# Mutating a nanobody against collagen XXI

The nanobody covered a patch of strands and loops on a domain of human collagen alpha-1(XXI) (UniProt Q96P44). This surface mixed exposed hydrophobic side chains with polar and charged ones, many of them acidic.

Target sequence: GFDILLGLDVNKKVKKRIQLSPKKIKGYEVTSKVDLSELTSNVFPEGLPPSYVFVSTQRFKVKKIWDLWRILTIDGRPQIAVTLNGVDKILLFTTTSVINGSQVVTFANPQVKTLFDEGWHQIRLLVTEQDVTLYIDDQQIENKPLHPVLGILINGQTQIGKYSGKEETVQFDVQKLRIYCDP

Starting nanobody: EVQLVESGGGVVQPGGSLRLSCAASGFTFSTYSLYWYRQAAGIERELIAAIYSSGSTYYVDSVKGRFTISRDNSENTMYLQMNSLRAEDTGLYYCARKEHKYVYPSGTYETFTSWGQGTLVTVSS

Predicted starting complex, target first:
Amino acid sequence: GFDILLGLDVNKKVKKRIQLSPKKIKGYEVTSKVDLSELTSNVFPEGLPPSYVFVSTQRFKVKKIWDLWRILTIDGRPQIAVTLNGVDKILLFTTTSVINGSQVVTFANPQVKTLFDEGWHQIRLLVTEQDVTLYIDDQQIENKPLHPVLGILINGQTQIGKYSGKEETVQFDVQKLRIYCDP
Amino acid sequence: EVQLVESGGGVVQPGGSLRLSCAASGFTFSTYSLYWYRQAAGIERELIAAIYSSGSTYYVDSVKGRFTISRDNSENTMYLQMNSLRAEDTGLYYCARKEHKYVYPSGTYETFTSWGQGTLVTVSS
């Protein structure tokens, strides 16, 4: 598996920590002054397989549209993105597609609104060649079909915590952000 | 308001050098990736180099090894050092900032590019 927090040097770039107990530090307080970006070739040198699991644990107060995680082309277009839409309180998953180059899956089930209550939540996206399944706090929320995917280009950047369409950093807290490539 | 102003273009002989500058304002310069494009007569603008917020760079093959992109975040300025210039490098050079915004509910990304005015580079003997 891949630890995206480690891959983006979050432990070096983010000074503020979240203490869960006297001896256990489990999270990072990301401020708007931090840039959590890295070349995709350094984080995912062999790209990503068509099947993988994305897992993150975060809390946030942001009311705008932002990307928890994204993989960009050379010129900044999203190839993969996990987007939190604070305006409508929905989750969007962007990935590659043999049809038109990309596809966006919308998770608008009312249970998704729980993510926006300013509390800690775990997001898990189980991505297969045929569909994607959203889990929130270990509950399966929704399964949606995918068109066949393409591989990703690794010559751009991987980023976490950015406003959609922009490169300013979102203020949020994160404990975990990982990719698992094997079942 | 996003503003990008290029300077440093001119006439130079083949094998010569020029340094282009792009002065930026109206956004948080240090967090944005920035791009140089060029446009020869009758041709669409083409990406030639990128510098990411991390400082990492990308070059197309035709300029790799000859051009160096850089940035000075304290001066809000991006640069393109062009060495070993060739006749085919002649054109208008633009700096650019790009945003790829998600458009809900249509479900697509739309690209918004902020361009400078361009600076002309002429390589002729």
């Amino acid at each position: 598996g891949f630890d995206i927090l480690l891959g983006l040097d979050v432990n070096k770039k983010v000074k503020k920590r979240i203490q869960l107990s006297p001896k256990k530090i489990k999270g990072y307080e990301v401020t708007s002054k931090v840039d959590l970006s890295e070349l995709t070739s350094n984080v995912f040198p062999e790209g990503l397989p068509p099947s993988y699991v994305f897992v993150s644990t975060q809390r946030f107060k942001v009311k705008k549209i932002w990307d928890l995680w994204r993989i960009l082309t050379i010129d900044g277009r999203p190839q993969i993105a996990v987007t939190l839409n604070g305006v409508d309180k929905i989750l969007l998953f962007t990935t590659t597609s043999v049809i038109n180059g990309s596809q966006v899956v919308t998770f608008a089930n009312p249970q998704v609104k729980t993510l926006f209550d300013e509390g800690w939540h775990q997001i898990r996206l189980l991505v297969t060649e045929q569909d994607v399944t959203l889990y929130i706090d270990d509950q399966q929320i929704e399964n949606k079909p995918l068109h066949p995917v393409l591989g990703i280009l690794i010559n751009g950047q991987t980023q976490i915590g950015k406003y959609s369409g922009k490169e300013e950093t979102v203020q949020f807290d994160v404990q975990k952000l990982r990719i698992y490539c094997d079942p | 308001e996003v503003q990008l102003v290029e300077s440093g273009g001119g006439v130079v002989q083949p094998g010569g050098s020029l340094r282009l500058s792009c002065a930026a304002s109206g956004f948080t310069f240090s967090t944005y990736s920035l791009y140089w494009y060029r446009q020869a007569a009758g041709i669409e603008r083409e990406l030639i180099a990128a510098i990411y917020s991390s400082g990492s760079t990308y070059y197309v093959d035709s300029v790799k090894g000859r051009f160096t992109i850089s940035r000075d975040n304290s001066e809000n300025t991006m640069y393109l050092q062009m060495n070993s210039l060739r006749a085919e490098d002649t054109g208008l050079y633009y700096c650019a900032r790009k945003e790829h915004k998600y458009v809900y509910p249509s479900g697509t990304y739309e690209t918004f590019t902020s361009w400078g005015q361009g600076t002309l580079v002429t390589v002729s003997s």

All structures and binding outcomes here came from computation rather than experiment. Residues are numbered sequentially along each chain, not by an antibody scheme. Each variant was compared with the template, the best design up to that point.

## Ser54 to Phe and Lys98 to Tyr

The binder's Ser54, in CDR2, grazed target Asp35, Ser37 and Gln157, while its Lys98, in CDR3, formed a salt bridge with target Asp75. With both made aromatic, the variant ranked far lower and could not be placed reliably. Added bulk or lost charge could have been responsible.

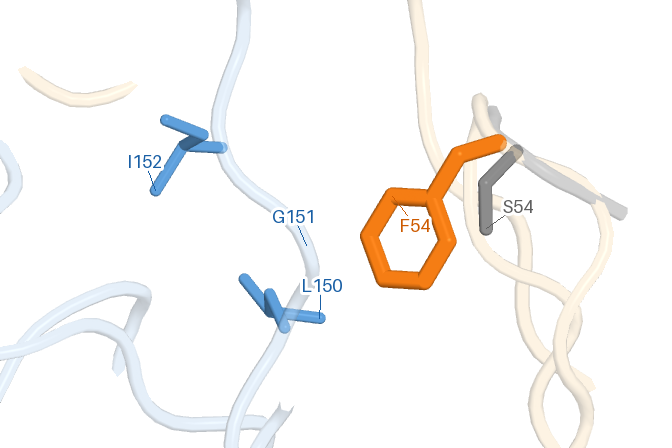
Ser54 (gray) to Phe (orange), with the old binder overlaid on the new pose and target Leu150, Gly151 and Ile152 in blue. These views use one predicted model apiece and draw its polar contacts as dashes; the text counts only contacts that most of the models share.

## His100 to Ala

His100 in CDR3 lay along the target loop from Asp75 to Pro78, hydrogen bonding to its backbone. Alanine was predicted to impair binding severely. No dependable binding mode emerged, perhaps because a methyl group offered neither a ring's packing nor a polar group.

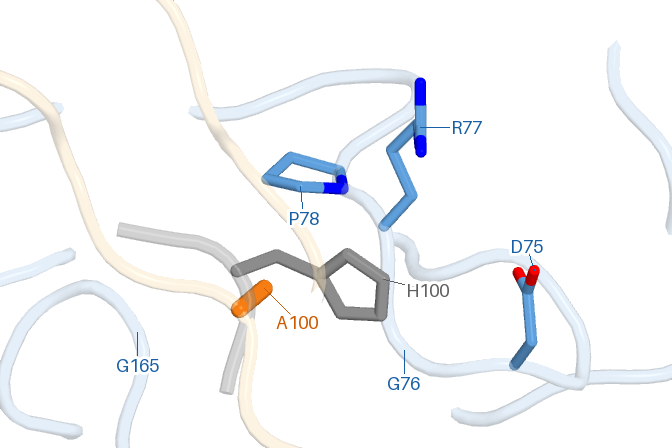
His100 to Ala, beside target Asp75 through Pro78 and Gly165.

## Lys98 to Tyr and Thr111 to Asn

This variant replaced Lys98, the partner of target Asp75, along with CDR3's Thr111, which had no lasting contact. Predicted affinity was far lower, and the pose was uncertain. Suspicion fell on Tyr98, shared with the first variant, although it was never tested alone.

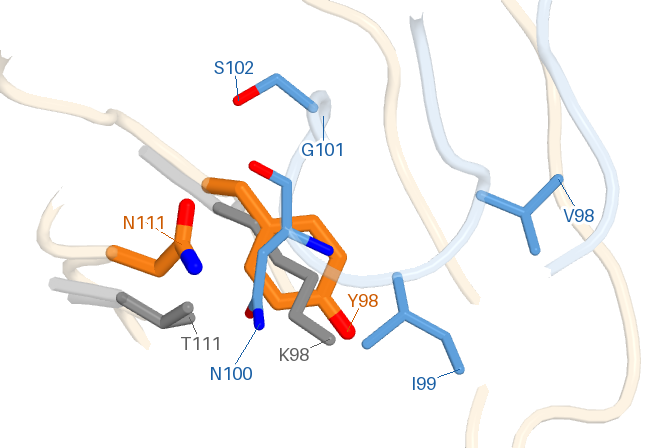
Lys98 to Tyr and Thr111 to Asn, with the old binder overlaid on the new pose near target Val98 through Ser102.

## Thr113 to Asp

Thr113 in CDR3 had no regular partner on the target. With aspartate there, computed binding went up, and the variant became the template.

Asp113 made no consistent contact either. Elsewhere, binder Tyr32 and Ser53 gained hydrogen bonds to the target's Glu167 backbone and Ser37, respectively, while bonds to the target's Asp75 backbone were lost. These scattered shifts did not clearly explain the gain.

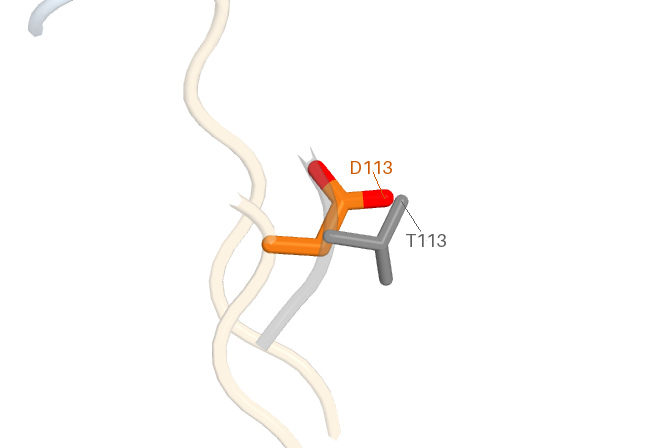
Thr113 to Asp, with no target residue close enough to be drawn.

## Thr31 to Ser and Ser56 to His

Thr31 in CDR1 hydrogen bonded to the backbone of target Glu167, and Ser56 in CDR2 rested against target Leu39. The double mutant was predicted to bind better, and both mutations were carried forward.

Ser31 only brushed Glu167, whereas His56 kept the Leu39 contact and added a hydrogen bond to target Glu38. Histidine's longer reach may have helped, but the two contributions were not separated.

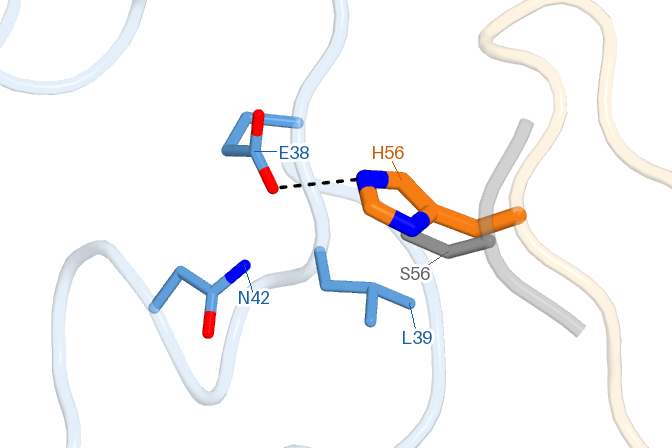
Ser56 to His, with target Glu38, Leu39 and Asn42.

## Ala50 to Trp

Ala50 in CDR2 made glancing contact with target Ile74. Tryptophan sent computed binding sharply down and left no convincing pose. The indole was probably too large for the available space.

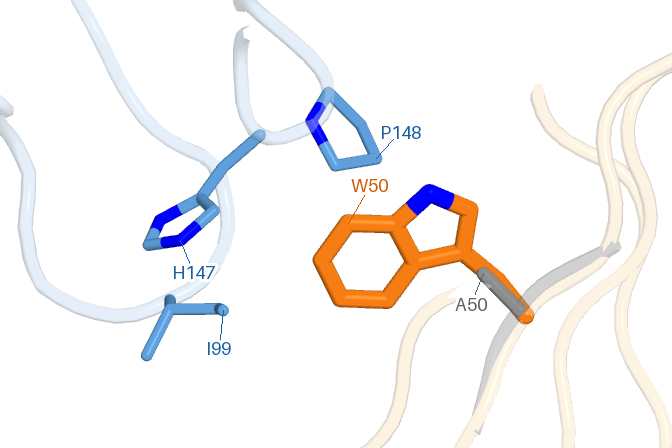
Ala50 to Trp, with the old binder superimposed on the new pose near target Ile99, His147 and Pro148.

## Tyr35 to Ala and His56 to Ser

Binder Tyr35 lay against target Asp75, and binder His56 engaged target Glu38 and Leu39. Shortening both gave a variant that ranked far lower, with its placement unresolved. Because earlier templates had tolerated Ser56, loss of the tyrosine ring seemed the likelier cause.

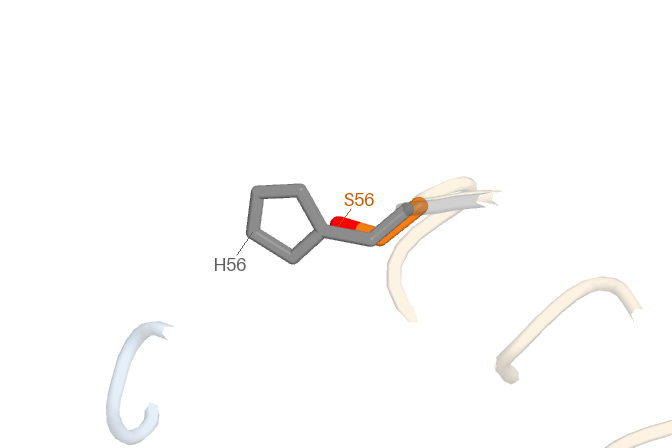
His56 to Ser, with the old binder laid onto the new pose and no target residue near enough to show.

## His56 to Ser and Tyr109 to Gly

Here the removal of His56, the partner of target Glu38, accompanied that of CDR3's Tyr109, which touched target Pro78 and hydrogen bonded to target Thr94. The pair was predicted to impair binding greatly, and no trustworthy complex resulted. Glycine may have both removed packing and loosened CDR3, though its effect was not isolated.

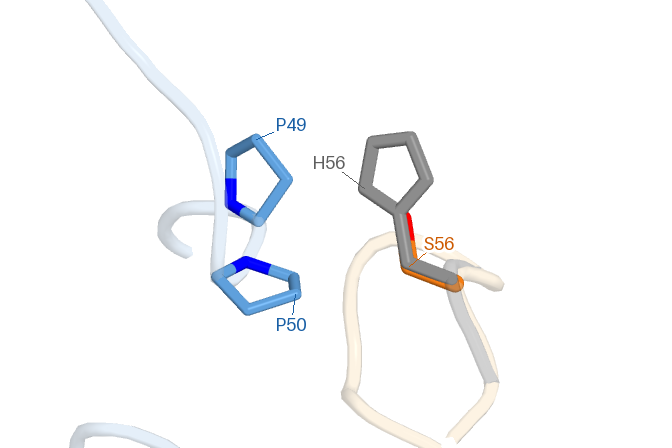
His56 to Ser, with the old binder overlaid on the new pose beside target Pro49 and Pro50.

## His100 to Thr

In this template, binder His100 sat against target Pro78 and Gly165, sharing a backbone-to-backbone hydrogen bond with the glycine. Predicted affinity was much lower with threonine. The pose was too uncertain to interpret, but branching next to the backbone might have distorted CDR3.

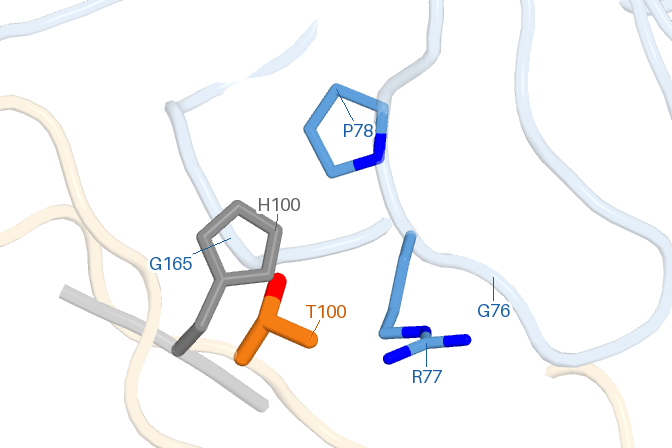
His100 to Thr, near target Gly76, Arg77, Pro78 and Gly165.

## His100 to Ser

Serine next replaced the same histidine, removing the ring that met target Pro78 and Gly165. Computed binding was essentially unchanged, and the template kept His100.

Ser100 preserved the backbone bond to Gly165. The ring's packing and the salt bridge from binder Lys98 disappeared, but new contacts, including binder Tyr104 against target Thr106, may have compensated. Serine is polar, unlike alanine, and unbranched, unlike threonine, which could explain why it was tolerated.

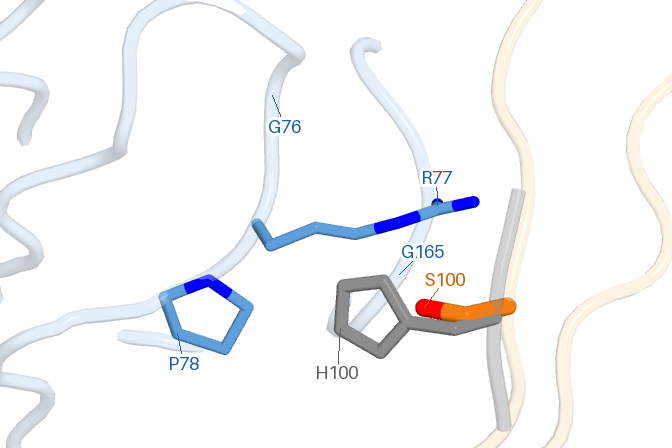
His100 to Ser, with target Gly76 through Pro78 and Gly165.

## His100 to Tyr

Another variant exchanged His100, still lying against target Pro78 and Gly165, for the larger tyrosine. It ranked higher and became the template.

Tyr100 retained both the packing and the backbone bond, and binder Tyr102 gained a hydrogen bond to target Thr94. A broader ring plausibly covered the proline and the exposed glycine backbone better. Binder Lys98 lost its salt bridge with target Asp75, suggesting that this pairing was dispensable.

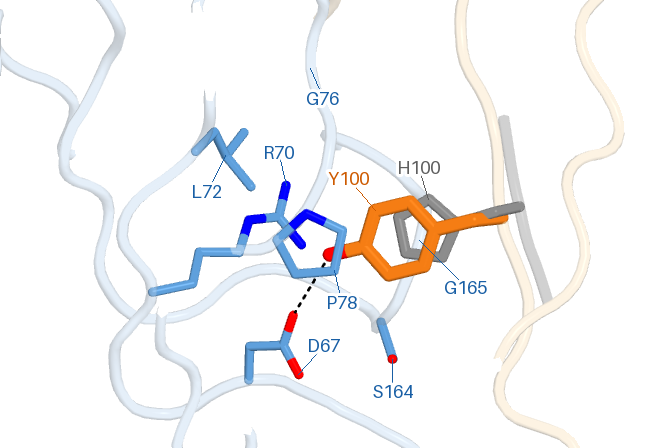
His100 to Tyr, among target residues including Arg70, Leu72, Pro78 and Gly165.

## Ser53 to Tyr and Tyr102 to Asn

Ser53 in CDR2 hydrogen bonded to target Asp35 and Ser37, while Tyr102 in CDR3 covered target Thr83, Leu92 and Val104 and bonded to Thr94. This variant was predicted to bind far worse.

Tyr53 touched target Asp35 and Glu167 but lacked the serine's hydrogen bonds. Asn102 bonded to target Ser164 yet packed only against Leu92, and binder Tyr32 lost contacts with target Lys166 through Glu168. Either crowding the polar site or uncovering the hydrophobic one could have caused the decline.

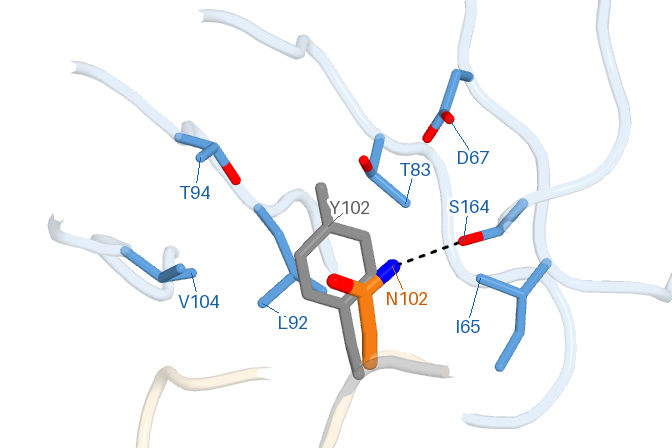
Tyr102 to Asn, with target residues including Thr83, Leu92, Thr94, Val104 and Ser164.

## Ser53 to Thr

This mutation added a methyl group to binder Ser53, the partner of target Asp35 and Ser37. The variant ranked about level with the template and was not adopted. Thr53 kept those hydrogen bonds and also reached target Gln157, while binder Tyr52 lost contact with target Leu39. A small side chain with a hydroxyl apparently sufficed.

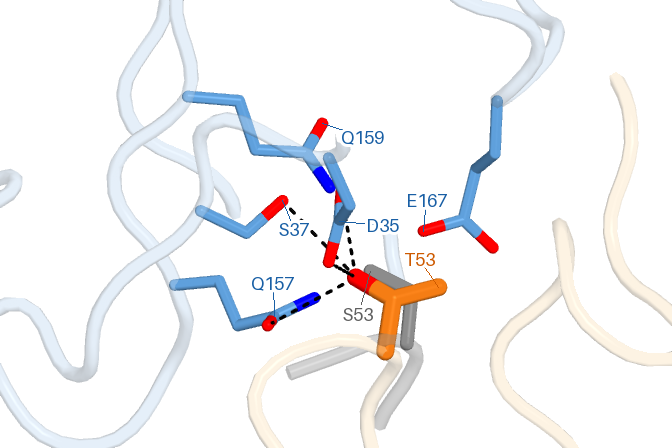
Ser53 to Thr, with target Asp35, Ser37, Gln157, Gln159 and Glu167.

## Tyr35 to Lys

Lysine put a positive charge where the ring of binder Tyr35 had rested against target Asp75. Computed binding went down steeply.

Lys35 still touched Asp75 and bonded to the backbone of target Ile74. However, binder Tyr52 lost its own bond to that backbone, and binder Ser54 lost contacts with target Ser37 and Gln157. The ring may have helped seat CDR2 in a way that a flexible, charged chain could not.

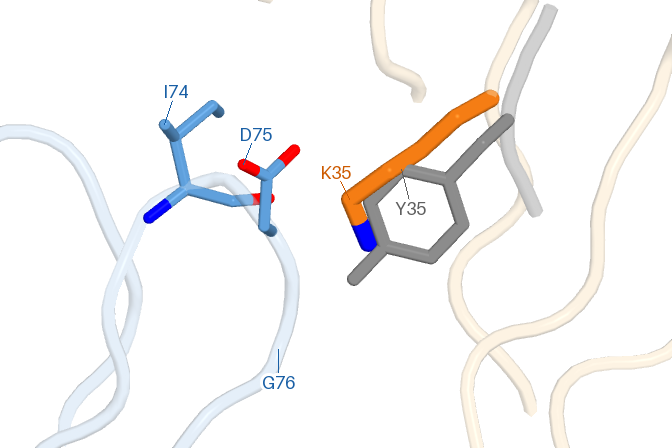
Tyr35 to Lys, beside target Ile74, Asp75 and Gly76.

## The final design

The best design was the His100 to Tyr variant, which also carried Thr31 to Ser, Ser56 to His and Thr113 to Asp. It ranked far higher than the start and had a confidently modelled interface. In this complex, Asp113 formed a salt bridge with target Arg77, a contact not seen when it was introduced.

Final sequence: EVQLVESGGGVVQPGGSLRLSCAASGFTFSSYSLYWYRQAAGIERELIAAIYSSGHTYYVDSVKGRFTISRDNSENTMYLQMNSLRAEDTGLYYCARKEYKYVYPSGTYETFDSWGQGTLVTVSS

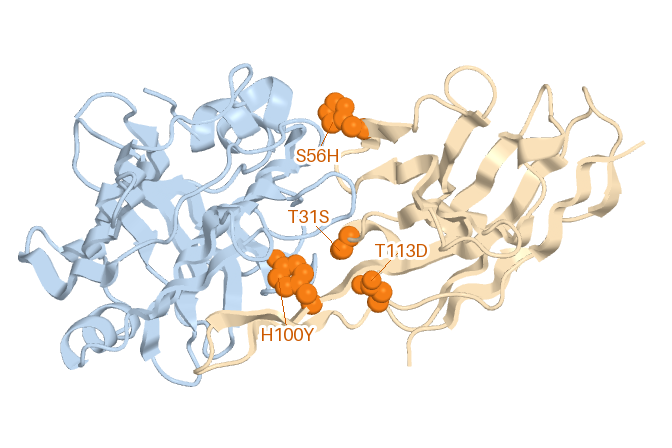
The final complex, with the target pale blue, the binder pale orange and the mutated side chains as orange spheres.

## What the target wants from a binder

The predictions favored aromatic side chains over the target's hydrophobic patches: Tyr52 and Tyr58 on target Ile74, Tyr100 and Tyr109 on Pro78, Tyr102 on Leu92 and Val104, and Tyr104 on Ile90. Of these binder positions, only 100 was varied alone, and tyrosine ranked highest there.

On the polar surfaces, they favored a small hydroxyl residue at binder position 53, tyrosine at 35 against target Asp75, and aspartate at 113. His56, introduced together with Ser31, reached target Glu38, while binder Tyr32 and Ser33 held the target loop around Glu167.

They disfavored tryptophan at binder position 50, alanine or threonine at 100, and lysine at 35 despite its acidic neighbor. Paired mutations also argued, less conclusively, against aromatics at 53, 54 or 98 and against removing the rings of Tyr102 or Tyr109.